# Recognition of PqqD by a nanobody

The target was the pyrroloquinoline quinone biosynthesis peptide chaperone PqqD, from unclassified Gemmatimonadota.

Target sequence: MTSPAPDAATVRVAPKARLQWDEVRQRHVLLYPEGLVALNETGADILAMCDGTHTLAGIVTSLQQRYGVEGVQQDVTGFLEALAAKGLILFERG

Starting nanobody, numbered sequentially: EVQLLESGGGEVQPGGSLRLSCAASGFTISSYTMSWYRQAPGKQREWVSTILTDGKTKYAESVKGRFTISRDNAKNTLYLQMSSLRAEDTAVYYCAAGRTNENDFGFLAESDYDYWGQGTLVTVKP

The predicted pose of the binder on its target:
């Protein structure tokens, strides 16, 4: 019973957006032409893995190991799909 | 001054029950993602349960059906009701408070927790 998001697809931040540290706000942002998405460390950790080399399943596994948590797939998928709906995240099949 | 103070730990036989409390001062718990973590001797701290600002709850698979997280906003206190306790539940239990902006994940990096308690020991006898 998996999310409809493709587990085998790799995930990347769209070319129009970039993850960066905002010196004025002292926080991570996902910056794009129409604005920005403010991020906490958790959101930034997820997006740093969205570089085209990791699958959604791989991102989930890495976060579970790093944070010592379970059952985070729905949260990670929901976050990435909301950004994908804004055109900020791409799911790419090989 | 912000504090989280856990209490209610102690020794219990297998199959027993305990209720842990985490009294918060200096902030309003209903505005925070509140979590319980535990650390057994020689092990990494592990997530146990979370209650989100909207009241939604999440549990580690190892505790589902046995533990219940709740909060009393009037008393500014977080609870963990533990039942059917097992030897592997022996650990120091910590409460933690974290803020999520518009990204309410149901889990947080440890660095996103602003406040941690000092812990209360739960020992389940072999």
């Amino acid at each position: 019973m998996t999310s409809p998001a493709p587990d085998a697809a790799t995930v990347r931040v769209a070319p129009k957006a970039r993850l960066q540290w905002d010196e004025v706000r002292q926080r991570h942002v996902l910056l794009y032409p129409e604005g920005l998405v403010a991020l906490n460390e958790t959101g930034a950790d997820i997006l740093a893995m969205c570089d085209g080399t990791h699958t959604l399943a791989g991102i989930v596994t890495s976060l579970q190991q790093r944070y010592g948590v379970e059952g985070v797939q729905q949260d990670v998928t929901g976050f990435l799909e909301a950004l994908a709906a804004k055109g900020l995240i791409l799911f790419e099949r090989g | 001054e912000v504090q989280l103070l856990e209490s209610g730990g102690g020794e219990v036989q297998p199959g027993g029950s305990l209720r842990l409390s985490c009294a918060a001062s200096g902030f309003t718990i209903s505005s925070y993602t509140m979590s319980w973590y535990r650390q057994a001797p020689g092990k990494q701290r592990e997530w146990v349960s979370t209650i989100l600002t909207d009241g939604k709850t999440k549990y580690a698979e190892s505790v589902k059906g046995r533990f219940t997280i709740s909060r009393d906003n009037a008393k500014n206190t977080l609870y963990l009701q533990m039942s059917s306790l097992r030897a592997e539940d022996t650990a120091v239990y910590y409460c933690a408070a974290g803020r999520t902006n518009e990204n309410d994940f149901g889990f947080l990096a440890e660095s996103d927790y602003d406040y941690w308690g000092q812990g209360t020991l739960v020992t389940v006898k072999p």

Every structure and binding effect described here was predicted by computation rather than measured.

## K58Y

The K58Y variant far outperformed the starting design in silico and became the template for further mutations. In the binder's CDR2, Lys58 had formed a salt bridge with target Asp75. Tyr58 hydrogen-bonded to that aspartate and also lay against target Val69 and Val72, suggesting that a ring with a polar tip suited this mixed surface. The pose shifted too: binder Lys56 and Lys64 gained salt bridges to target Asp75 and Glu70, respectively, while CDR3 gave up some contacts.

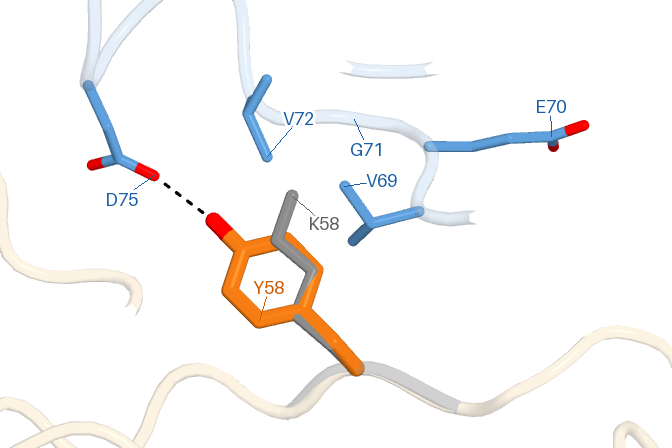
K58Y, with the old binder laid onto the new pose, the old side chain gray, the new one orange, and target Val69, Val72, Asp75 and their neighbors blue. Throughout, dashed lines are the polar contacts of just the one model drawn; the discussion ignores those that don't recur across predictions.

## N103Y and F105K

Together, N103Y and F105K were expected to give a much weaker binder than the template. In CDR3, Asn103 had hydrogen-bonded to target Lys86, and Phe105 had nestled among target helix residues including Ile46, Leu63, Val76 and Phe79. No reliable pose emerged. A charge in that hydrophobic pocket was the likelier problem, although neither mutation was tested alone.

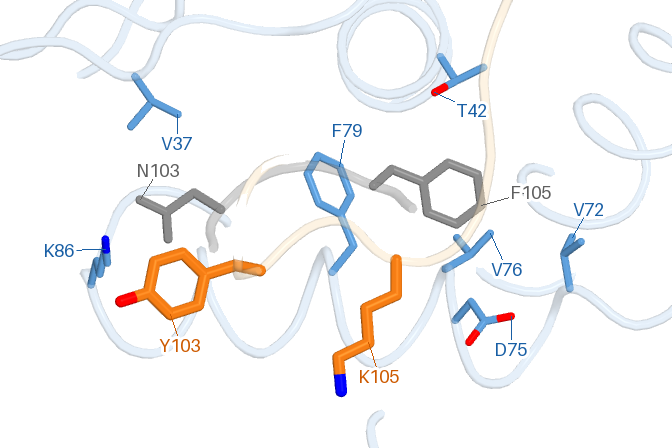
N103Y and F105K on the earlier pose, near target Val37, Val76, Phe79 and Lys86.

## D104G and A109P

The variant carrying D104G and A109P underperformed badly in silico and could not be placed with confidence. Binder Asp104 had rested on target Asn40, and Ala109 on target Glu41 and Tyr67. Glycine loosens a backbone, whereas proline restricts it and removes its amide hydrogen, so either might have disturbed CDR3.

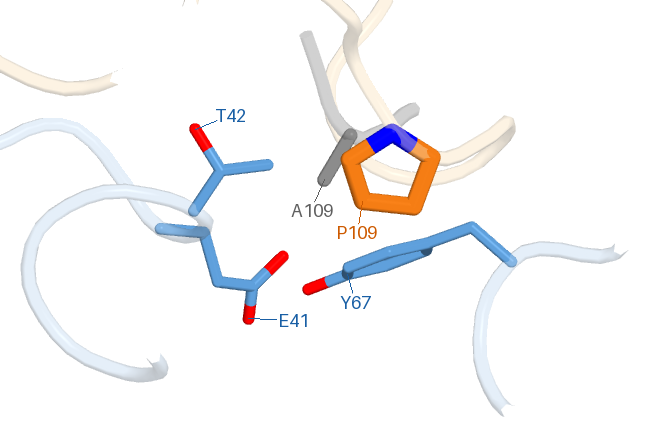
A109P beside target Glu41, Thr42 and Tyr67.

## K56S and N103D

A much weaker binder was expected from K56S with N103D, and its pose was uncertain. Binder Lys56 had reached both Asp75 and the Gly71 backbone of the target, while Asn103 had touched target Val37 and Lys86. Both mutations made the binder more negative, possibly a liability at a site with several acidic residues.

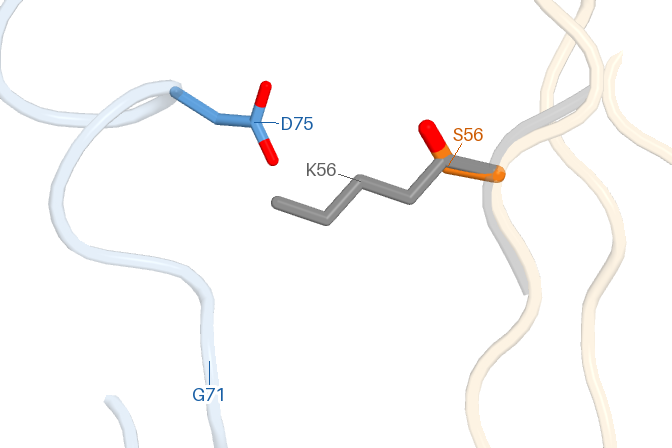
K56S on the earlier pose, near target Gly71 and Asp75.

## N103M and F105N

Combining N103M with F105N produced a variant that greatly underperformed the template in silico, with no dependable pose. Methionine was ill suited to replace the hydrogen bond to target Lys86, and a small, polar asparagine probably could not fill the pocket occupied by binder Phe105. The two effects were not separated.

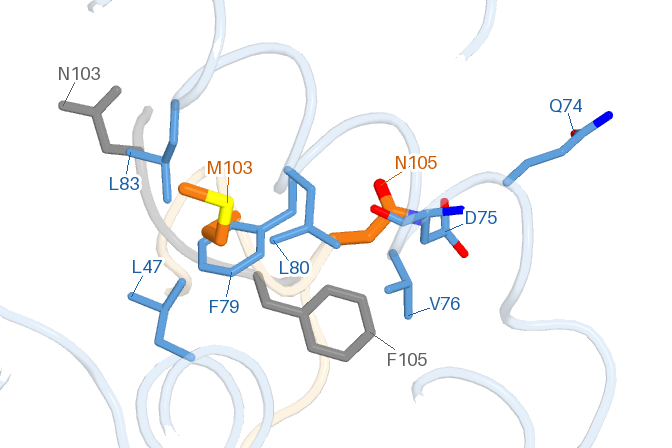
N103M and F105N on the earlier pose, with target Val76, Phe79, Leu80 and Leu83.

## K56S

Alone, K56S was expected to make a far weaker binder, and no convincing complex was modelled. This template apparently depended on Lys56, with its salt bridge to target Asp75 and hydrogen bond to the Gly71 backbone. Its loss could therefore have accounted for the earlier result with N103D.

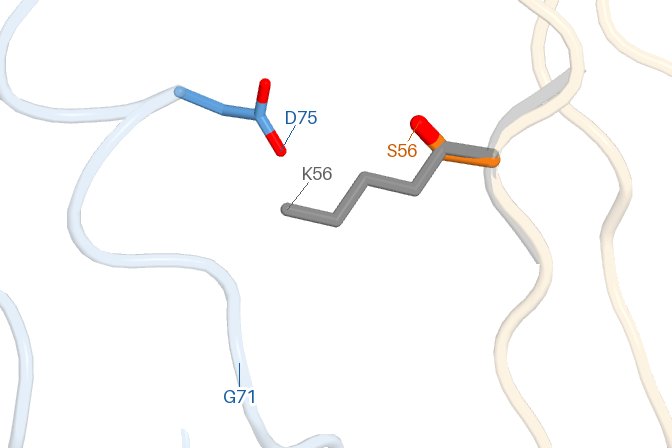
K56S laid onto the earlier pose beside target Gly71 and Asp75.

## A109Q

The A109Q variant underperformed by a wide margin in silico. Gln109 kept alanine's packing against target Glu41 and Tyr67 and added hydrogen bonds to target Glu41, Thr42, Asp45 and Tyr67. The contacts did not explain the result, a reminder that extra hydrogen bonds need not improve a design.

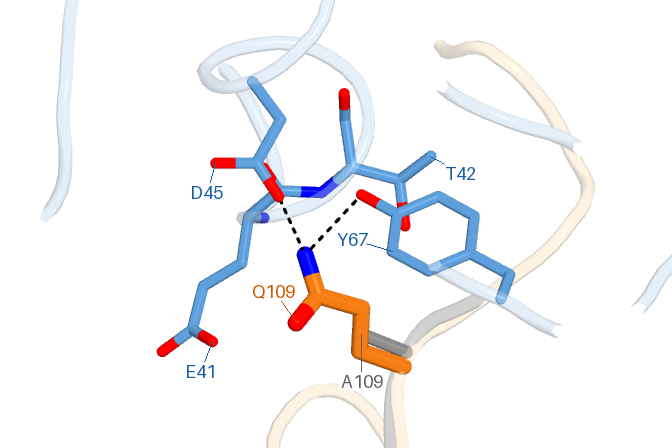
A109Q among target Glu41, Thr42, Asp45 and Tyr67.

## F105N and A109Y

With F105N and A109Y, the nanobody was expected to be a much weaker binder, and its placement was unresolved. It lost the ring that had filled the target's hydrophobic pocket and gained a bulky one where alanine had met target Glu41 and Tyr67. Either change could have been responsible.

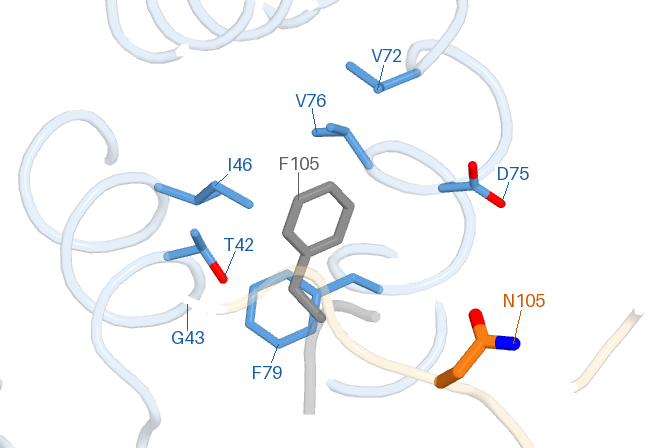
F105N on the earlier pose, amid target Thr42, Ile46, Val76 and Phe79.

## D54S and N103Y

The variant with D54S and N103Y outperformed the template in silico, and both mutations were carried forward. Tyr103 lay against target Ala82 and Lys86, replacing asparagine's contact with Val37 and hydrogen bond to Lys86. Binder position 54, in CDR2, made no lasting target contact before or after. The gain might have come from the new packing, the removal of a negative charge, or both.

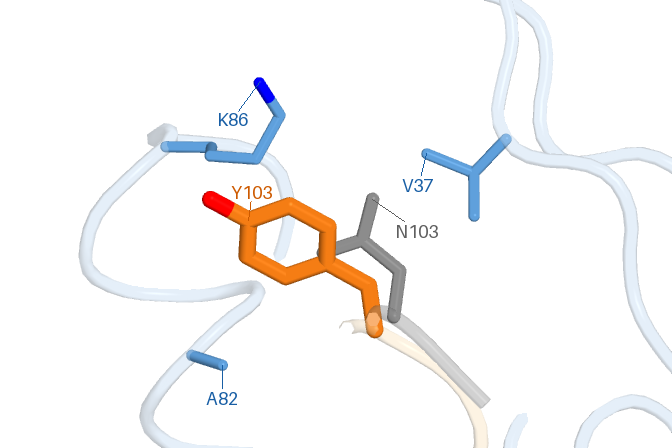
N103Y beside target Val37, Ala82 and Lys86.

## D104M and F105W

In silico, D104M with F105W markedly underperformed the new template. Met104 settled against target Leu39 and Asn40, which aspartate had only grazed. Trp105 stayed in the pocket but lacked phenylalanine's contacts with target Leu63 and Phe79, and binder Leu108 lost touch with target Asn40. The larger ring may have fitted poorly, though methionine could also have contributed.

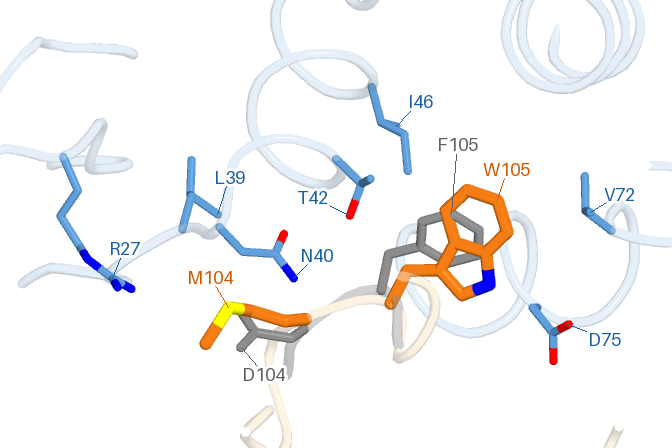
D104M and F105W with target Leu39, Asn40, Thr42 and Ile46.

## Y58T

The Y58T variant was expected to be a far weaker binder and yielded no trustworthy pose. Threonine retained a hydroxyl but was probably too short to cover target Val69 and Val72 while reaching Asp75, as tyrosine had done.

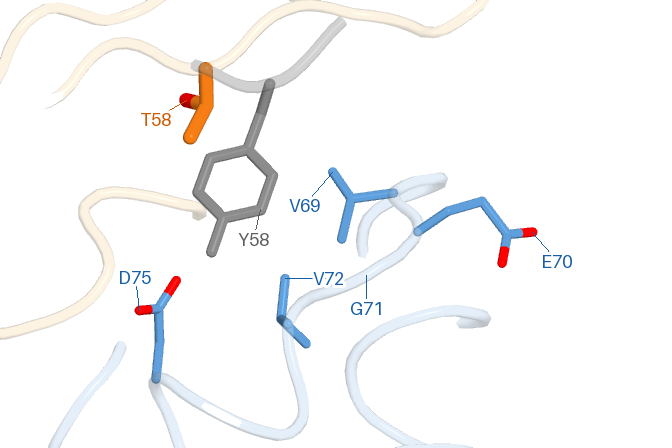
Y58T near target Val69, Val72 and Asp75.

## K56S and Y103D

Paired, K56S and Y103D outperformed the template in silico, and this variant replaced it. Ser56 hydrogen-bonded to target Asp75 in place of lysine's salt bridge, and the bond to target Gly71 disappeared. Asp103 exchanged tyrosine's packing for a salt bridge with target Lys86 and contact with Val37.

This variant differed from the unsuccessful K56S and N103D variant only in having Ser54 instead of Asp54. A binder residue without lasting target contacts thus appeared to matter, perhaps because Lys56 became dispensable once the nearby negative charge was gone.

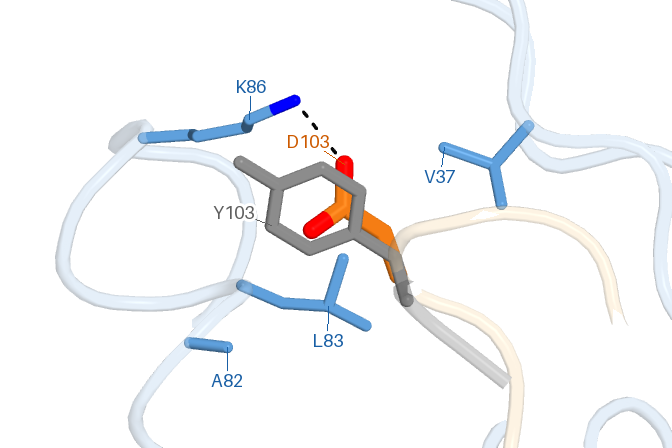
Y103D with target Val37, Ala82, Leu83 and Lys86.

## F107Y

A far weaker binder was expected after F107Y. Like phenylalanine, Tyr107 in CDR3 leaned on target Tyr67 and Val69 and hydrogen-bonded through its backbone to Thr42. The unchanged contacts offered no explanation, although partly burying an unpaired hydroxyl could have been costly.

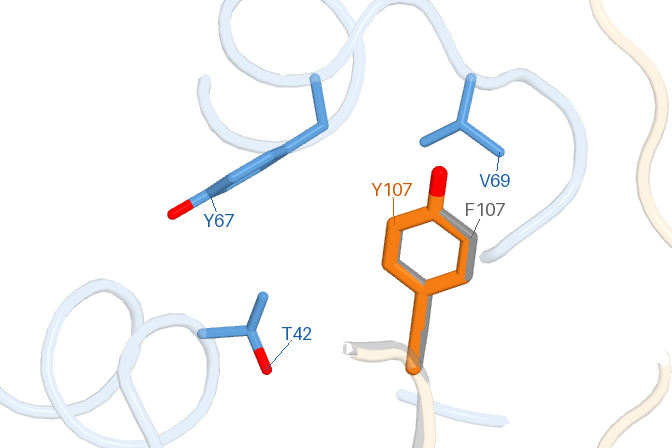
F107Y against target Thr42, Tyr67 and Val69.

## D112N

The D112N variant underperformed severely in silico and had no well-defined pose. Binder Asp112 had touched target Asn40 and Glu41 and hydrogen-bonded to the Glu41 backbone. Asparagine removed a like-charge pairing with Glu41, but the carboxylate's strength as a hydrogen-bond acceptor may have mattered more.

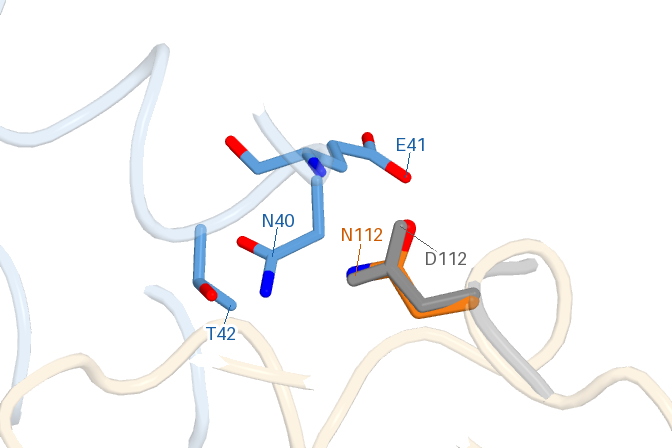
D112N on the earlier pose, near target Asn40, Glu41 and Thr42.

## L108N

With L108N, the variant was expected to be a much weaker binder, and no reliable complex emerged. Binder Leu108 had rested against target Asn40. Although that partner was polar, leucine's nonpolar bulk may have covered it better or helped CDR3 hold its shape.

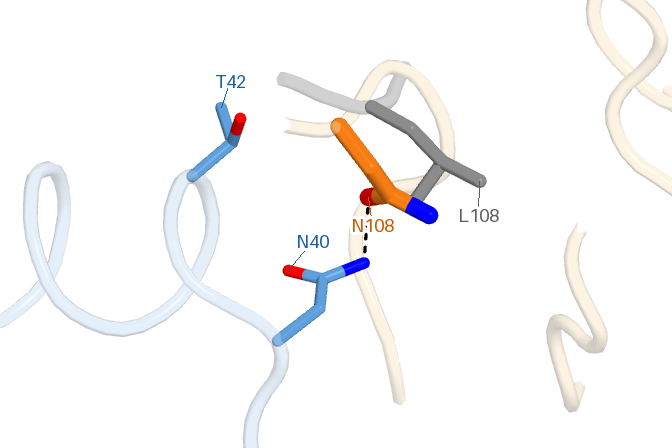
L108N beside target Asn40 and Thr42.

## Y58D and D104Y

The combination of Y58D and D104Y heavily underperformed in silico, leaving the pose in doubt. Asp58 removed the ring from target Val69 and Val72 and would have faced the like-charged Asp75. Tyr104 replaced an aspartate that had hydrogen-bonded to both the backbone and side chain of target Asn40. Both were plausible causes.

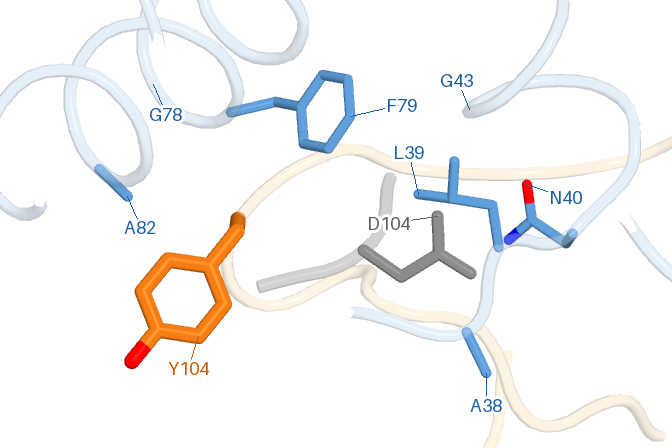
D104Y on the earlier pose, with target Ala38, Leu39, Asn40 and Phe79.

## T100V

The T100V variant was expected to be a stronger binder and became the template. In CDR3, Thr100 had only brushed target Asn40, and Val100 made no persistent target contact. Direct contacts did not account for the gain; exchanging a hydroxyl for a methyl may have steadied the loop.

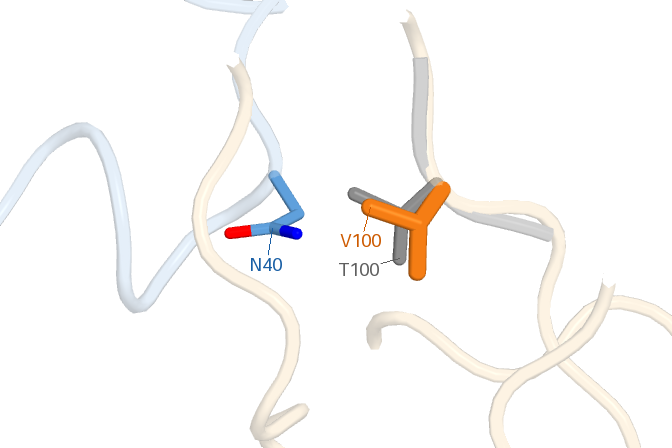
T100V near target Asn40.

## What the predictions favored

The best design was this last template, carrying D54S, K56S, K58Y, T100V and N103D. It far outperformed the starting nanobody in silico, and its interface was modelled with confidence.

Final sequence: EVQLLESGGGEVQPGGSLRLSCAASGFTISSYTMSWYRQAPGKQREWVSTILTSGSTYYAESVKGRFTISRDNAKNTLYLQMSSLRAEDTAVYYCAAGRVNEDDFGFLAESDYDYWGQGTLVTVKP

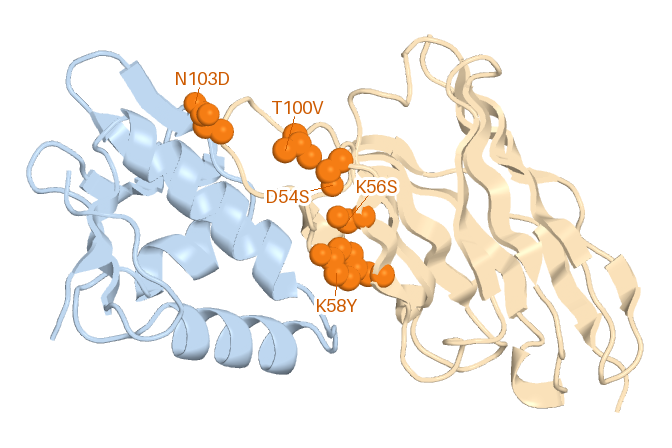
The final complex, with the target pale blue, the binder pale orange and side chains that differ from the start as orange spheres.

The predictions favored an interface built on three aromatic binder residues. Phe105 filled the hydrophobic pocket between the target's helices, Phe107 met target Tyr67 and Val69, and Tyr58 covered target Val69 and Val72 while bonding to Asp75. Around them, binder aspartates each had a partner: Asp103 paired with target Lys86, Asp104 with Asn40, and Asp112 with the Glu41 backbone. Elsewhere in CDR3, the preference was for nonpolar Val100 and Leu108 and a small Ala109.

Disfavored variants shortened binder residue 58, put polar, charged or larger side chains at 105, added a hydroxyl at 107, made 108 polar, enlarged 109, or replaced the aspartates at 104 or 112, although 104 and 105 were only changed alongside other positions. In CDR2, the predictions favored keeping Lys56 while Asp54 remained, and accepted Ser56 only in the company of Ser54.